# Fitting a nanobody to the loops and tail of a tautomerase family protein

An arginine stood out at this site. It sat in a helix near the end of the target, a tautomerase family protein from Castellaniella sp., and both the second and third binding loops (CDR2 and CDR3) of a 125-residue nanobody reached it.

Target sequence: MPFLKIHVAAQRSDEQKTHLVRECAQAVSTALDVPGRVVHVFLNAYGPESALIGQDPAAEMVLYELYLLEGRDTQEKEAAIAALNAVSERCLGVSAQATRSIIHDLARENYGTAGGISALKAGL

Starting nanobody: QVQLVESGGGSVQAGGSLRLSCAASGKTSEINVMGWFRQAPGKEREGVAALIVLLKNKYYADSVKGRFTVSLDNAKNTVYLQMNSLKPEDTALYYCAATTERIPELLAVEKYSYWGQGTQVTVSA

Predicted starting complex, target first:
């Protein structure tokens, strides 16, 4: 844990999406000072049939959902948000104005770890 | 074995700040949680703050939340306690503690195996 879900409402190549996933994983690892092996990233891409971005048919967006165990301060969360915005601009050319982040702060009992044990019971 | 040495204690007036340091040595790669505890005269030792080393998640007693910040410098194996807006009731002997186990109750005194000798913090009105 952390987990990151990336929602891309933009048409991009598989190579661009792979690059985004790897760069986002590194950005989260650096911002939160955790080893890369504990960061997990999933990406969904949406065509015009599956996303509507305001009233502009040419509009693009990236939405991040970052899942964290409780115990991060505001400054760490702000650093992660800023770093993820920079990655979408660098990797996809989607501006910070068209990028959003949602942080999900999870109590330790609300995260199931490997083997079906809560983070609280596992002492994470 | 793990050895812990605190420093940075002292006397300040209410509203002041202090920064405590705890240098860890020995088998430090085995440490899972580092914490700060305190004991006022005639009181039981109580948890103040804890940090999970792998994930860097931080936990605080309600009495210090928003005023105290725990942090870790992995390269120096040193945990810090930044204490701001100090009050006379914060006067205590402050201990650094560590455990090599994963523990559910991060501020429970009995869960920690390694202890420093403590550093005195005195806050005058």
């Amino acid at each position: 844990m952390p987990f990151l879900k990336i929602h891309v409402a933009a048409q991009r190549s598989d190579e661009q999406k792979t690059h985004l996933v790897r760069e986002c994983a590194q950005a989260v690892s650096t911002a939160l000072d955790v080893p890369g092996r504990v960061v997990h990233v999933f990406l969904n891409a949406y065509g015009p049939e599956s996303a509507l971005i305001g009233q502009d048919p040419a509009a693009e967006m990236v939405l991040y959902e970052l899942y964290l165990l409780e115990g991060r301060d505001t400054q760490e969360k702000e650093a992660a948000i800023a770093a993820l915005n920079a990655v979408s601009e660098r990797c996809l050319g989607v501006s910070a104005q068209a990028t959003r982040s949602i942080i999900h702060d999870l109590a330790r009992e609300n995260y199931g770890t490997a083997g079906g044990i809560s983070a609280l019971k596992a002492g994470l | 074995q793990v050895q812990l040495v605190e420093s940075g204690g002292g006397s300040v007036q209410a509203g002041g700040s202090l920064r405590l340091s705890c240098a860890a040595s020995g088998k430090t790669s085995e440490i899972n949680v580092m914490g700060w505890f305190r004991q006022a005269p005639g009181k039981e030792r109580e948890g103040v703050a804890a940090l999970i080393v792998l994930l860097k998640n931080k936990y605080y007693a309600d009495s210090v939340k928003g005023r105290f910040t725990v942090s870790l410098d992995n390269a120096k194996n040193t945990v810090y306690l930044q204490m701001n807006s100090l009050k006379p009731e914060d006067t205590a002997l402050y201990y650094c503690a560590a455990t090599t186990e994963r523990i559910p109750e991060l501020l429970a005194v009995e869960k920690y195996s390694y202890w420093g000798q403590g550093t005195q913090v005195t806050v005058s009105a």

All structures here were computed, and so was every verdict on whether binding rose, fell or held steady; nothing was measured. Residues are numbered sequentially along each chain, not by an antibody scheme.

The arginine was the target's R108. The binder's CDR2 (including positions 52–59) also met the target's D33–V38 and E70–E76 stretches and its terminal L124, while CDR3 (including 102–106) lay near the tail. At each step, a script made replacements in the best binder so far, the incumbent.

## Around R108 and the neighbouring loops

Step 1 was Y59F/I103P. The binder's Y59 had rested against the target's E70 and R108 and hydrogen-bonded to the E70 backbone, while the I103 backbone had bonded to R108. Predicted binding improved, and this became the incumbent. F59 kept the packing without the hydrogen bond, P103 only grazed R108 and G123, and the binder's N57 settled against G71. The lost bonds were apparently dispensable, and proline may have stiffened CDR3, though neither replacement could be credited alone.

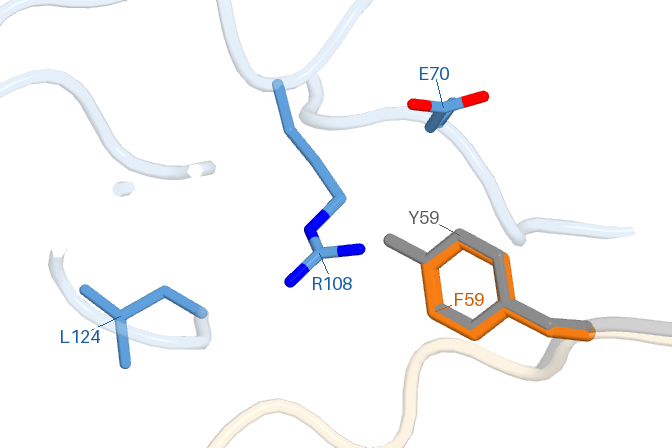
Y59F beside the target's E70, R108 and L124, with the old side chain in gray, the new one in orange and target residues in blue. Throughout, dashed lines are the polar contacts of just the one model drawn; the text follows the consensus of the predictions, so the two can differ.

Step 2 made L55V/R102I. L55 had nestled against the target's V38 and L124, its backbone bonded to R72, and R102 had leaned on A122. Predicted binding was sharply reduced. The complex could not be modelled reliably, so any explanation was tentative: both new side chains were shorter and branched near the backbone, and may have fallen short of the target.

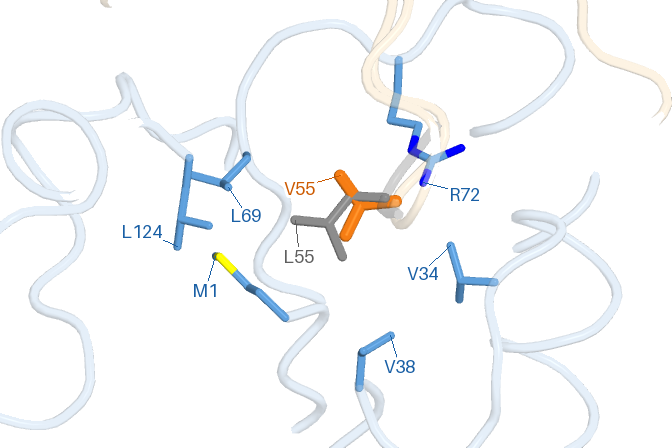
L55V among the target's V38, R72 and L124.

Step 3 tried K58Y/P104Q. K58 had formed salt bridges with the target's D73 and E76 and a backbone-to-backbone bond with G71, despite the like charge of R72 nearby. P104 had touched L120 and bonded through its backbone to R108. A large reduction in predicted binding followed, with no trustworthy placement. Removing a positive charge from beside acidic residues was a plausible cause, though glutamine may have contributed.

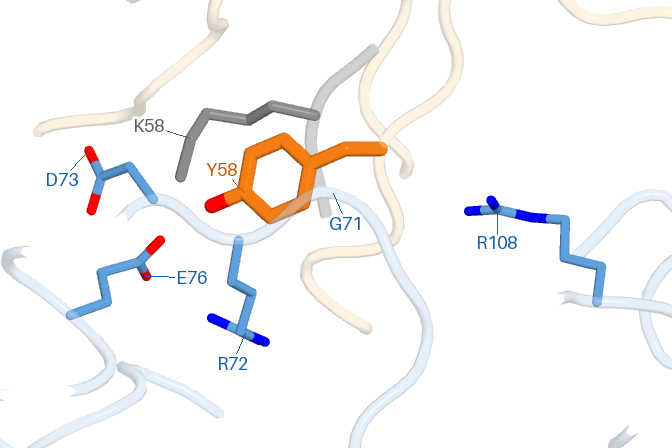
K58Y near the target's G71, R72, D73 and E76.

## The P35 patch and the tail

Step 4 introduced L54F/P103L. L54 had lain on the target's P35 and V38, and P103 had skimmed R108 and G123. Predicted binding was reduced. F54 added contact with R37, the L103 backbone bonded to R108, and the binder's K56 gained a salt bridge with D33. These gains did not explain the loss.

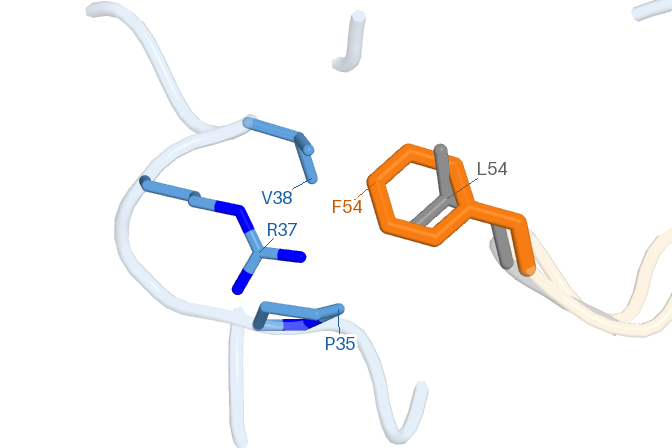
L54F against the target's P35, R37 and V38.

Step 5, L54V/R102K, shortened the leucine on the target's P35 and V38 and exchanged the arginine on A122. This time predicted binding was greatly reduced. V54 only brushed V34, P35 and R37, and K102 hardly reached A122 and G123, although K56 again paired with D33. Thinner packing at both spots probably mattered more than keeping the charge at 102.

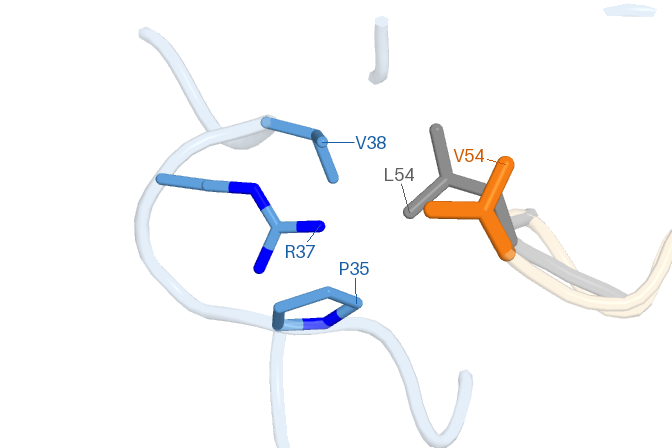
L54V beside the target's P35, R37 and V38.

Step 6 combined N57G/P104M. N57 had bonded to the target's E70 backbone and rested on G71, while P104 had contacted R108 and L120. The pair improved predicted binding and was carried forward. G57 made only glancing contact with E70 and G71. M104 gave up the R108 bond but lay along both L120 and K121, and the binder's K58 was no longer close to R72. Broader nonpolar contact and less charge repulsion could each have helped.

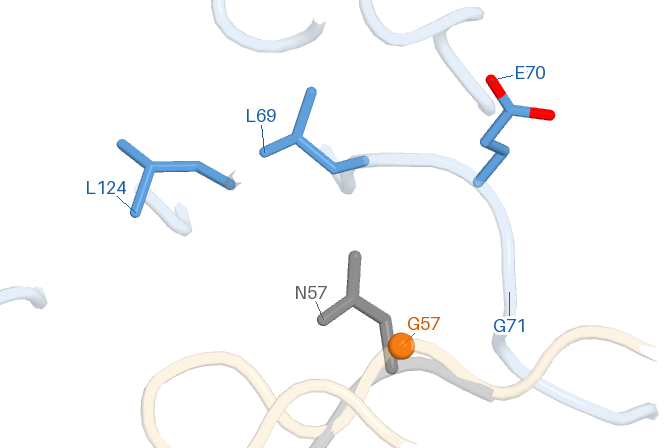
N57G next to the target's L69, E70, G71 and L124.

## Between D33 and L124

Step 7 was L55V/K56R. L55 had contacted the target's V38, R72 and L124; K56 had lain against D33 and R72 and bonded to the D33 backbone. Predicted binding was reduced by a wide margin. V55 held on to R72 and L124 but lost V38, while R56 added a salt bridge with D33 and stopped packing on R72. The new charge pair seemingly could not repay the lost packing.

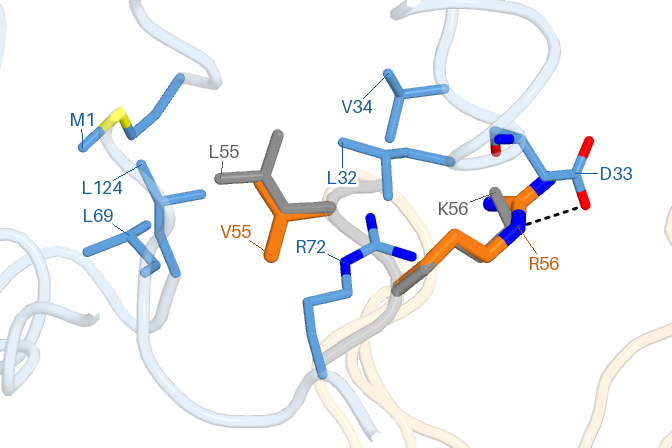
L55V/K56R among the target's D33, V34, R72 and L124.

Step 8 brought K56N/L106I, replacing the lysine on the target's D33 and R72 and a leucine that scarcely met R108. The result was a steep reduction in predicted binding and an uncertain arrangement of the chains. With L106 so lightly engaged, suspicion fell on the shorter, uncharged N56, though isoleucine could have disturbed CDR3.

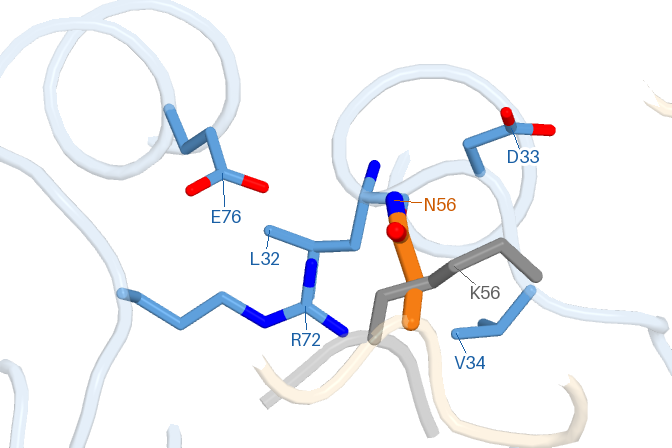
K56N near the target's D33, R72 and E76.

Step 9 made I52L/G57Q. I52 had pressed on the target's L124, and G57 had hovered by E70 and G71. Predicted binding came out reduced. Q57 reached L69 and bonded to the backbones of E70 and L124, but L52 merely grazed R108, G123 and L124, and the binder's L55 also lost L124. New hydrogen bonds appeared to be a poor trade for nonpolar cover of that terminal leucine.

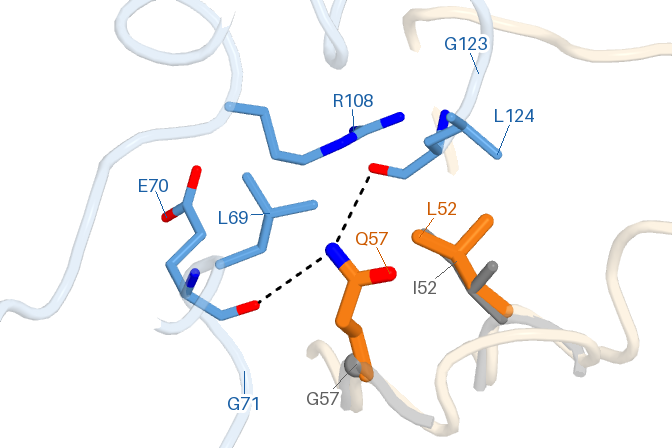
I52L/G57Q around the target's L69, E70 and L124.

## The acidic pair and the surfaces beside it

Step 10 tried K58T/R102Y. K58 had engaged the target's G71, D73 and E76, and R102 had rested on A122. Predicted binding was heavily reduced, and no dependable complex emerged. Threonine could not form the salt bridges, a likely cost, but the tyrosine's share was unknown.

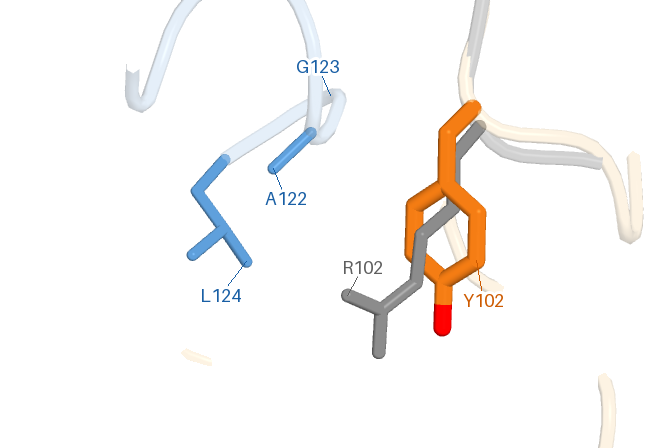
R102Y by the target's A122, G123 and L124, with the variant laid onto the earlier design's pose.

Step 11, L55F/F59W, enlarged the leucine between the target's V38 and L124 and the ring on E70 and R108. Predicted binding suffered a large reduction. F55 added M1 and L69 to its contacts, and W59 kept the same partners. The binder's K58, however, lost its salt bridge with D73 and came near R72 again, suggesting that extra bulk had shifted CDR2.

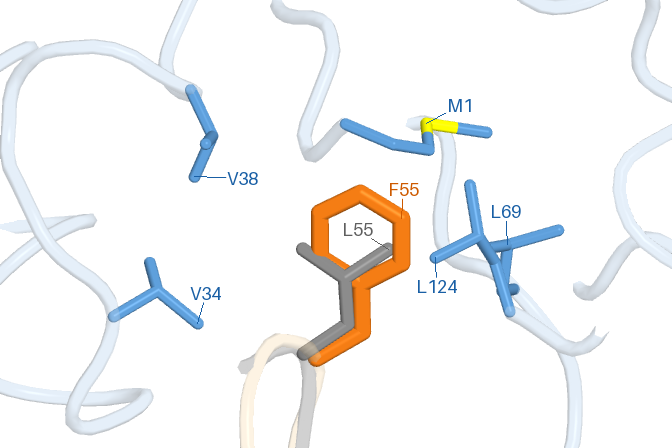
L55F among the target's M1, V38, L69 and L124.

Step 12 restored starting residues with G57N/F59Y. G57 had sat lightly by the target's E70 and G71, and F59 had covered E70 and R108. The reversal strongly reduced predicted binding. Neither residue recovered its original hydrogen bond: N57 only skimmed its neighbours, and Y59 packed against R108 alone. Polar groups left without partners may have been the cost.

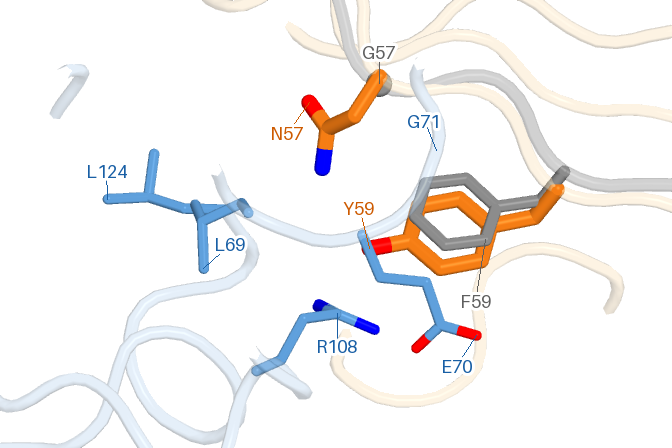
G57N/F59Y near the target's E70, G71 and R108.

Step 13 installed L55Y/K56W. L55 had contacted the target's V38, R72 and L124, and K56 had lain on D33 and R72. Predicted binding was drastically reduced, and the model gave no reliable interface. Adjacent large rings may have crowded this stretch, which also lost its positive charge near D33.

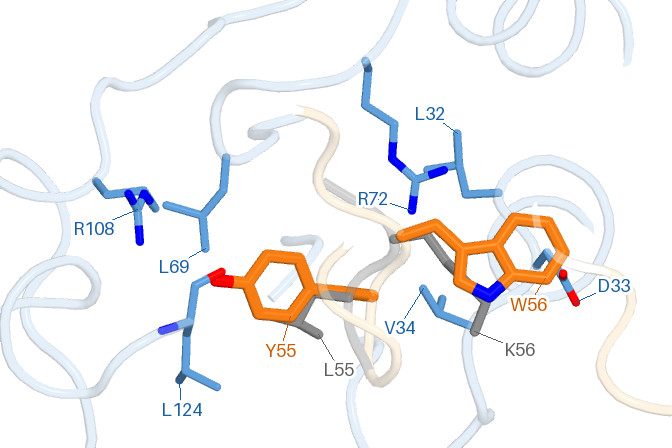
L55Y/K56W near the target's D33, R72 and L124, with the variant laid onto the earlier design's pose.

Step 14 was K58Q/R102Y, exchanging the lysine paired with the target's D73 and E76 and the arginine on A122. Again predicted binding was much reduced, with no credible placement. Glutamine offered more reach than threonine but still no charge. Because both variants carried R102Y, the two positions could not be separated.

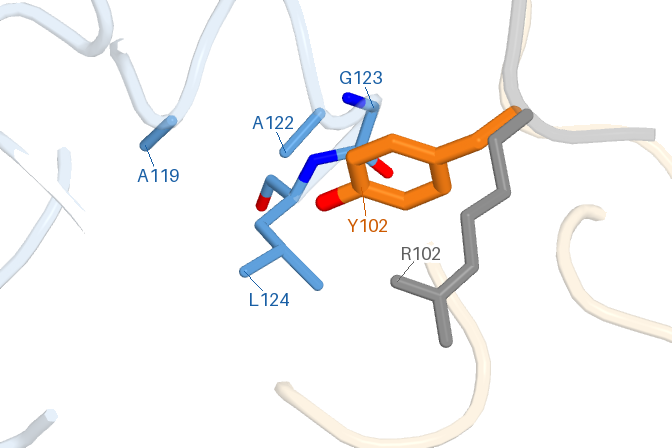
R102Y near the target's A119, A122 and L124, with the variant laid onto the earlier design's pose.

## The nonpolar surface around V38

Step 15 paired L55Y/G57N. L55 had packed between the target's V38 and L124, and G57 had made little contact with E70 and G71. Predicted binding was severely reduced. Y55 kept the leucine's contacts and added M1 and L69, while N57 bonded to the E70 backbone and lay on G71. The contacts offered no explanation, though an aromatic ring at 55 may simply have been too large.

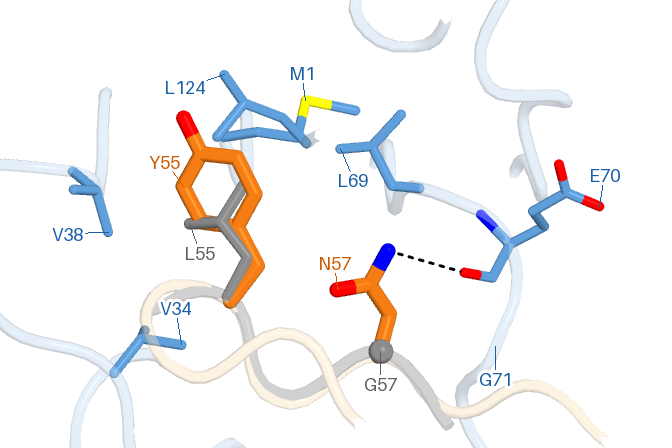
L55Y/G57N among the target's M1, V38, L69, E70 and L124.

Step 16 made L54F/F59Y. In this incumbent, L54 had rested on the target's P35, and F59 on E70 and R108. Predicted binding was reduced. F54 spread onto R37 and V38, Y59 kept the packing without gaining a hydrogen bond, and the binder's R102 lost A122. The larger side chains may have nudged the binder away from the tail.

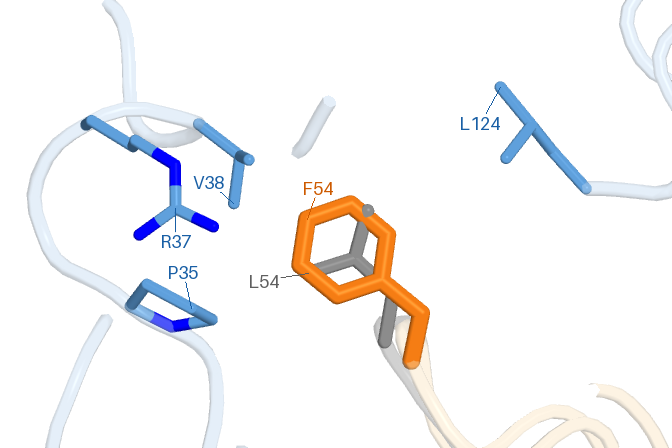
L54F against the target's P35, R37 and V38.

## What the target asks of a binder

The best design came from step 6 and carried N57G/Y59F/I103P/P104M. Its predicted binding was greatly improved over the start, and its interface was modelled with confidence.

Its sequence: QVQLVESGGGSVQAGGSLRLSCAASGKTSEINVMGWFRQAPGKEREGVAALIVLLKGKFYADSVKGRFTVSLDNAKNTVYLQMNSLKPEDTALYYCAATTERPMELLAVEKYSYWGQGTQVTVSA

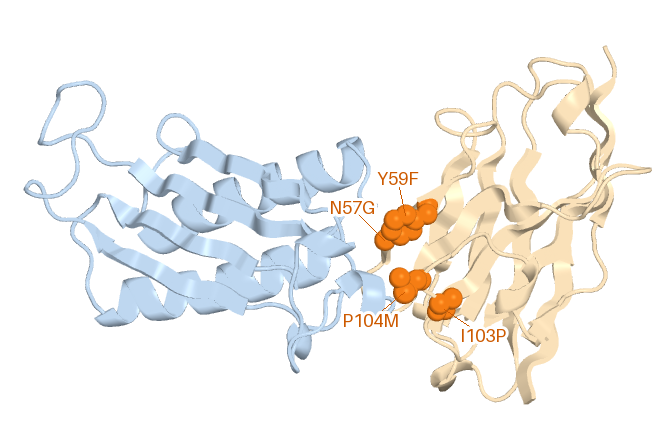
The final complex, with the target in pale blue, the binder in pale orange and side chains differing from the start as orange spheres.

Replacements always came in pairs, so preferences at single positions remain inferences. In CDR2, the predictions favored medium-sized aliphatic side chains: I52 on the target's L124, L54 on P35, and L55 between V38 and L124. They favored lysine at 56, against D33 and R72, and at 58, where its charge met D73 and E76. Glycine suited 57, and phenylalanine suited 59, over E70 and R108. In CDR3, they favored R102 on A122, proline at 103, and a flexible, nonpolar methionine at 104 along L120 and K121.

The predictions argued against valine or aromatic rings at 54 and 55, uncharged residues at 56 and 58, amides at 57, and larger or more polar rings at 59. Added hydrogen bonds and salt bridges were no guarantee of better predicted binding, especially when packing on V38, A122 or L124 was lost along the way.